User: The target is a tetratricopeptide repeat protein from TACK group archaea, possibly one domain of it: MSLPEIVSLINRGEYGTAINIMEKIVKDKSKPVKERLDYCVWIAECYKKMNDLKSGGDWYLEAVKIVLSQDIDLRLKAKQALPYCEKALENYREGGDALDVMEAVKLKQRLQELSK
The starting antibody Fv is: VH: DVQLQESGPSLVKPSQTLSLTCSVTGDSITSQVWSWIRKFPGNRLEYMGYVDNKGRSYYNPSLKSRISITRDTSKNQYYLDLNSVTTEDTATYYCANNDLDYWGQGTLVTVSA VL: DIVLTQSPATLSVTPGNSVSLSCRASQSLLGVVHWYQQKSHESPRLLIKATSERVSGIPSRFSGSGSGTDFTLSINSVETEDFGMYFCQQNIFTPYTFGGGTKLEIK
Where do they meet?

Advisor: At a mostly helical site. Numbering sequentially along each chain, the heavy chain meets target Asn11 and Arg12, while the light chain covers target Leu3, Pro4, Trp42, Glu45 and Lys49. All structures and binding effects here are computed, not measured.

User: Does a mutant with light Val32 to Pro, His34 to Phe and Glu53 to Lys bind more tightly or more loosely?

Advisor: Far more loosely, the predictions say, with no reliable placement. Originally, light Val32 rests against target Leu3 and Trp42, His34 grazes target Val7, and Glu53 meets target Pro4. Any of the three mutations could be responsible.

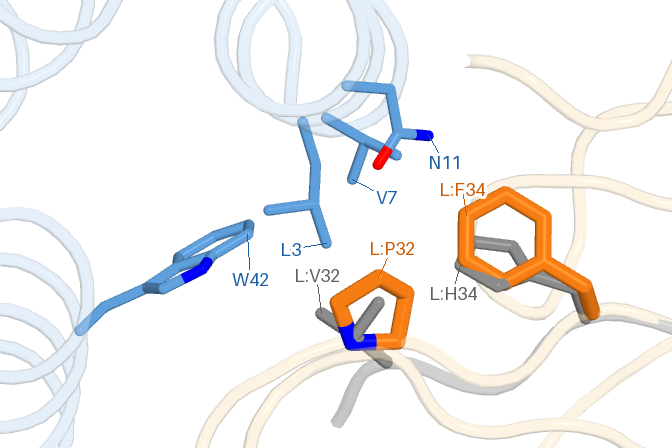
Light Val32 to Pro and His34 to Phe, overlaid on the earlier pose near target Leu3 and Trp42, with old side chains gray, new ones orange and target residues blue. Each close-up shows one of several predicted models, with close polar atoms joined by dashes; the text goes by what most predictions agree on, which may be fewer bonds.

User: What should heavy Asn98 to Asp with light Ile92 to Ser do?

Advisor: Probably weaken binding greatly; the complex becomes uncertain. Heavy Asn98 hydrogen-bonds to target Asn11's backbone, and Asp lacks its amide donor. Light Ser92 offers target Trp42 less nonpolar surface than Ile. Either could matter.

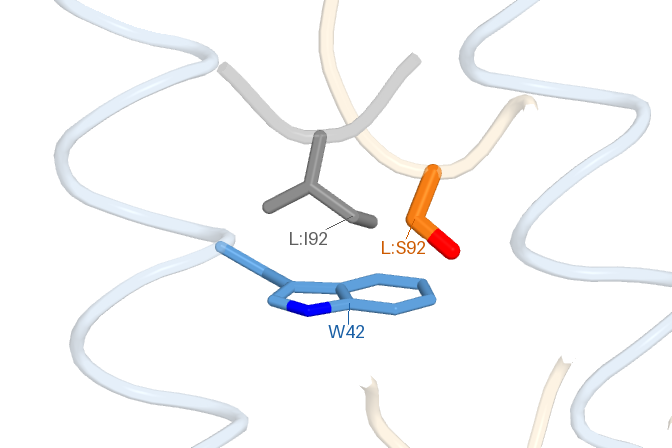
Light Ile92 to Ser beside target Trp42.

User: Do heavy Val33 to Gln, heavy Asp99 to Asn and light Gly31 to Met improve affinity?

Advisor: No, predicted affinity is much poorer, without a dependable pose. Heavy Val33 and Asp99 both contact target Asn11 beforehand, so that patch may be disturbed, though light Met31 also adds bulk near target Leu3.

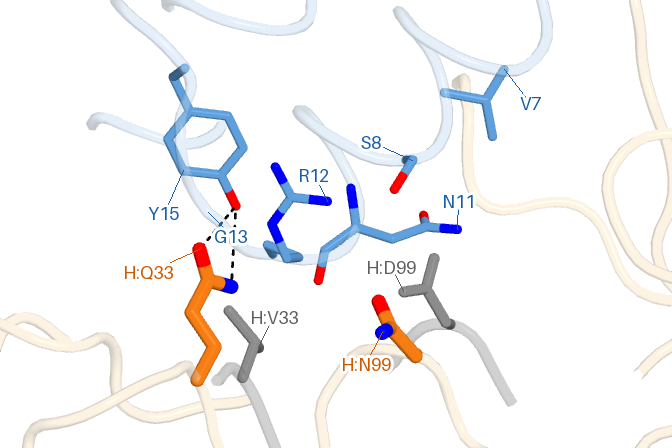
Heavy Val33 to Gln and Asp99 to Asn near target Asn11 and Arg12.

User: Is binding tighter or looser with heavy Val33 to Asn and light Leu30 to Tyr?

Advisor: Neither; it is modelled as about equal. Heavy Asn33 keeps valine's contacts and adds hydrogen bonds to target Tyr15 and Asn11's backbone. Light Tyr30 trades packing on target Trp42 for a backbone hydrogen bond. The starting design stays.

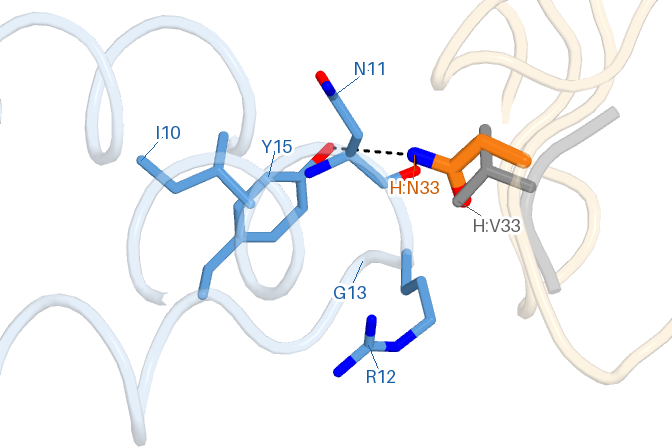
Heavy Val33 to Asn near target Asn11, Arg12 and Tyr15.

User: What do you expect from heavy Asp99 to Phe with light Ala50 to Lys?

Advisor: Probably far weaker binding, as no convincing complex emerges. Phe cannot reproduce heavy Asp99's hydrogen bond to target Asn11, and Lys puts a long, charged chain where light Ala50 meets target Pro4.

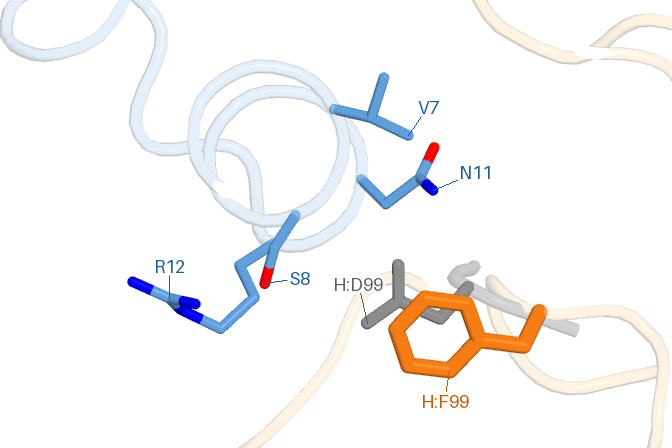
Heavy Asp99 to Phe near target Asn11 and Arg12.

User: Does light Lys49 to Leu give better affinity?

Advisor: Yes, better predicted affinity, making this the best design so far. The framework lysine only brushes target Pro4 and Ser8, whereas leucine settles against Pro4. A nonpolar side chain plausibly suits that ring better.

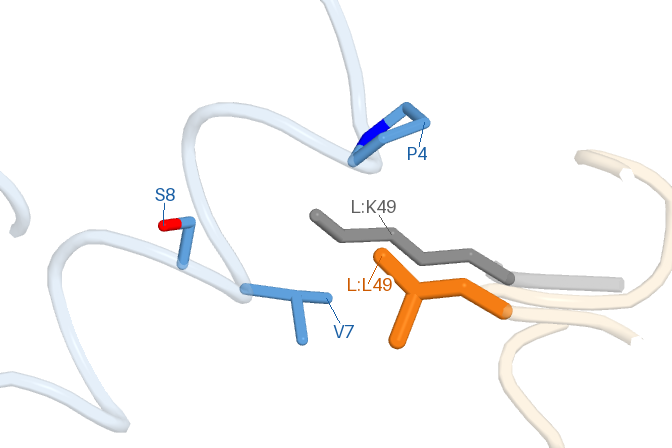
Light Lys49 to Leu near target Pro4 and Ser8.

User: On that design, do heavy Val33 to Leu, heavy Asp99 to Thr and light Leu49 to Glu tighten or loosen binding?

Advisor: They are predicted to loosen it greatly, leaving the placement unresolved. Charge returns beside target Pro4, and the heavy-chain contacts with target Asn11 and Arg12 may also suffer. Light Leu49 stays.

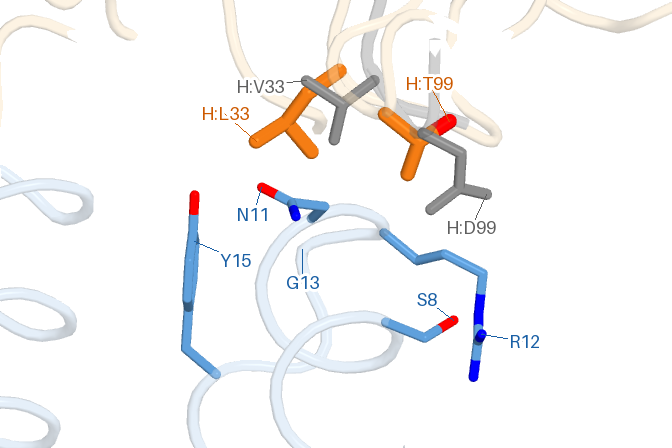
Heavy Val33 to Leu and Asp99 to Thr near target Asn11 and Arg12.

User: What should light Gly31 to Leu with light Ile92 to Pro do?

Advisor: Probably strengthen binding, and both are carried forward. Light Leu31 only skims target Trp42. In CDR-L3, Pro92 retains isoleucine's packing on Trp42 and backbone hydrogen bond to target Lys49. Light Leu30 and Thr94 gain backbone bonds to target Trp42 and Glu45 respectively, although heavy Asp99 loses its bond to target Asn11. Proline may steady the loop.

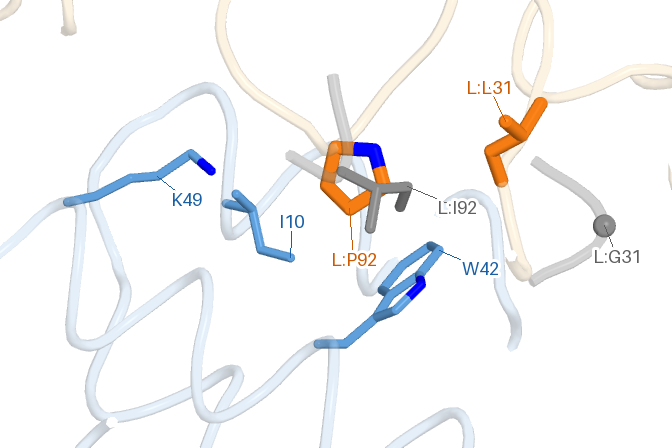
Light Ile92 to Pro and Gly31 to Leu with target Ile10, Trp42 and Lys49.

User: Is affinity better with heavy Tyr50 to Phe, heavy Asp99 to Glu and light Phe93 to Leu?

Advisor: Yes, computed affinity improves, and all three join the best design so far. Heavy Phe50 presses on target Lys49, which tyrosine hardly reaches. Heavy Glu99 gives up aspartate's salt bridge to target Arg12 but lies along Asn11 and Arg12 and hydrogen-bonds to Ser8. Light Leu93 keeps target Glu45 while releasing Val41. The gain belongs to the set.

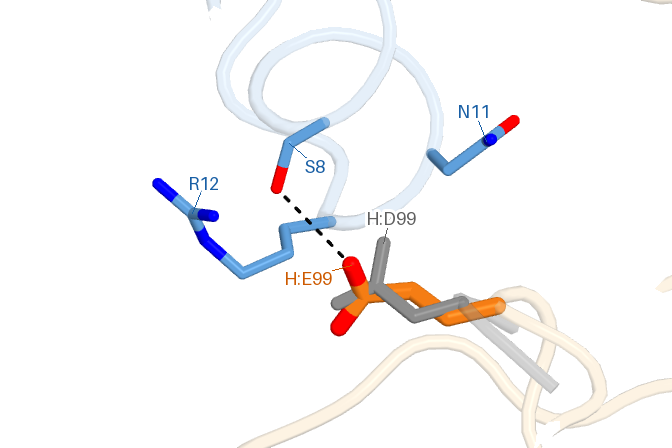
Heavy Asp99 to Glu near target Ser8, Asn11 and Arg12.

User: Does heavy Phe50 to Leu bind more tightly or more loosely?

Advisor: More loosely, by prediction. Leucine makes no lasting target contact, suggesting that phenylalanine's ring supplies the reach needed for target Lys49. Phe stays.

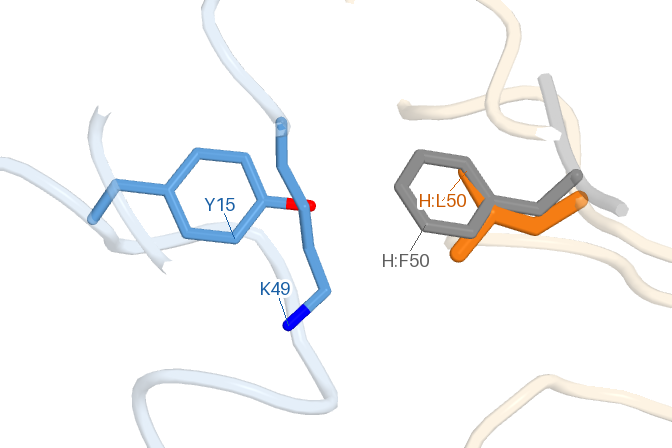
Heavy Phe50 to Leu near target Tyr15 and Lys49.

User: What do you expect of light Leu30 to Phe?

Advisor: Probably much weaker binding. Phenylalanine still touches target Leu3, Asp38 and Trp42, but loses Tyr39 and the backbone hydrogen bonds to Asp38 and Trp42. Size alone seems an insufficient explanation, since the earlier mutant tolerates Tyr here.

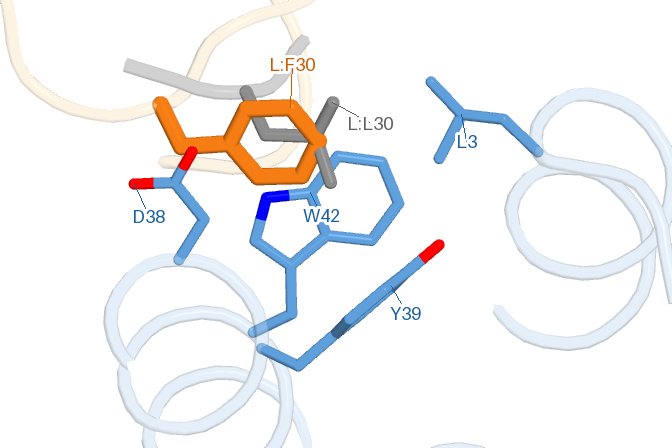
Light Leu30 to Phe among target Leu3, Asp38, Tyr39 and Trp42.

User: Do heavy Val33 to Ile, heavy Tyr58 to Asp and light Leu93 to Trp raise affinity?

Advisor: No, predicted affinity falls sharply. Heavy Ile33 still meets target Arg12, heavy Asp58 gains a salt bridge to target Lys49, and light Trp93 adds target Ile10, Trp42 and Cys46. But the pose shifts, separating heavy Phe50 from target Lys49 and heavy Arg56 from target Met50, which may outweigh those gains.

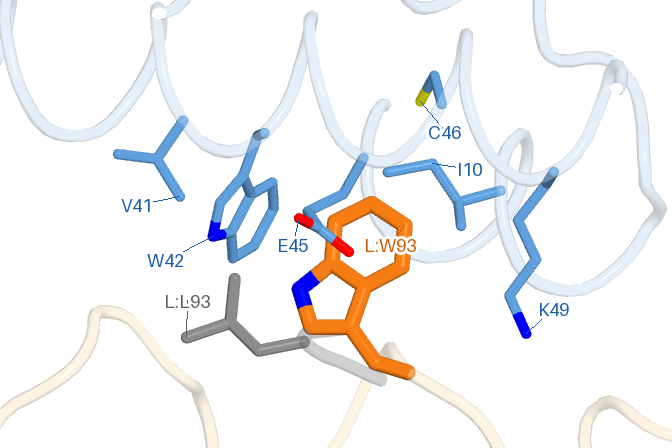
Light Leu93 to Trp among target Ile10, Trp42, Glu45 and Cys46.

User: Is binding tighter or looser with light Leu29 to Phe and Thr94 to Ser?

Advisor: Looser, as modelled. Light Ser94 keeps both hydrogen bonds to target Glu45, and light Phe29 gains a backbone bond to target Trp42. Light Val32 loses target Val7, but the contacts offer no clear explanation.

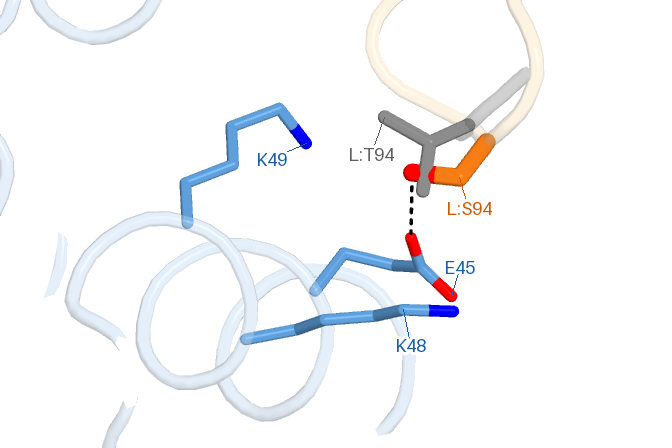
Light Thr94 to Ser near target Glu45 and Lys49.

User: What should light Leu30 to Ala do?

Advisor: Probably little to binding, so Leu stays. Alanine gives up target Leu3 and Tyr39 but has the backbone hydrogen bond to Trp42, as Tyr does and Phe does not. That bond may matter more than side-chain size.

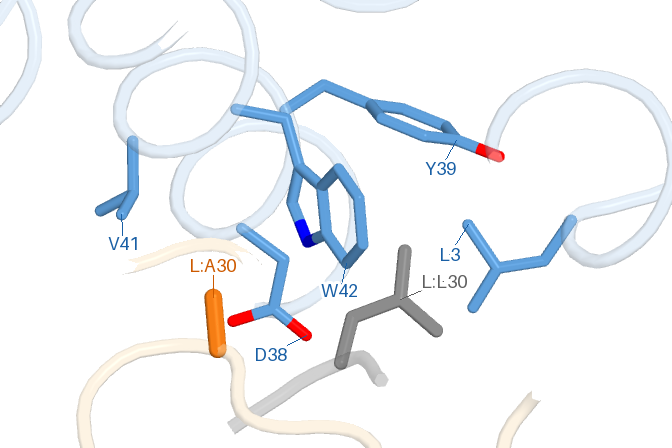
Light Leu30 to Ala near target Asp38, Val41 and Trp42.

User: Does light Pro92 to Ile give better affinity?

Advisor: No, far poorer predicted affinity. Restored isoleucine touches target Val7 and Trp42 but loses Ile10 and the backbone bond to Lys49. This single reversal supports proline's value in this background, perhaps through loop shape.

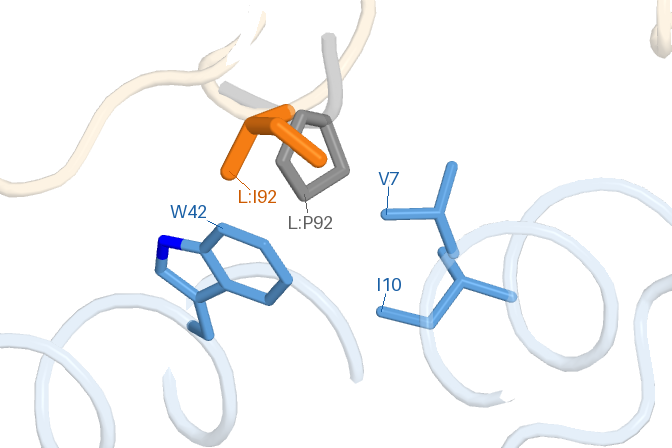
Light Pro92 to Ile near target Val7, Ile10 and Trp42.

User: Which design is best overall?

Advisor: The one with heavy Phe50 and Glu99 and light Leu31, Leu49, Pro92 and Leu93, predicted to bind far better than the start: VH: DVQLQESGPSLVKPSQTLSLTCSVTGDSITSQVWSWIRKFPGNRLEYMGFVDNKGRSYYNPSLKSRISITRDTSKNQYYLDLNSVTTEDTATYYCANNELDYWGQGTLVTVSA VL: DIVLTQSPATLSVTPGNSVSLSCRASQSLLLVVHWYQQKSHESPRLLILATSERVSGIPSRFSGSGSGTDFTLSINSVETEDFGMYFCQQNPLTPYTFGGGTKLEIK

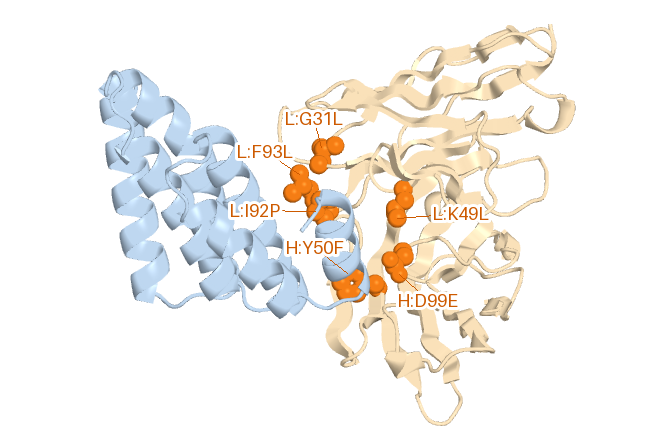
The final complex, with the target pale blue, the binder pale orange and mutated side chains as orange spheres.

User: What does this target want from a binder?

Advisor: The predictions favor proline at light 92 against target Ile10 and Trp42, phenylalanine at heavy 50 against target Lys49, and leucine rather than lysine at light 49 near target Pro4. Polar residues complete the interface: heavy Asn98 and light Asn91 bond to target Asn11, heavy Glu99 to target Ser8, and light Thr94 to target Glu45. Light 30 accepts Leu or Ala, with its backbone bonded to target Trp42.

They disfavor Phe at light 30, Leu at heavy 50, a return to Ile at light 92, and extra contacts that come with a displaced pose.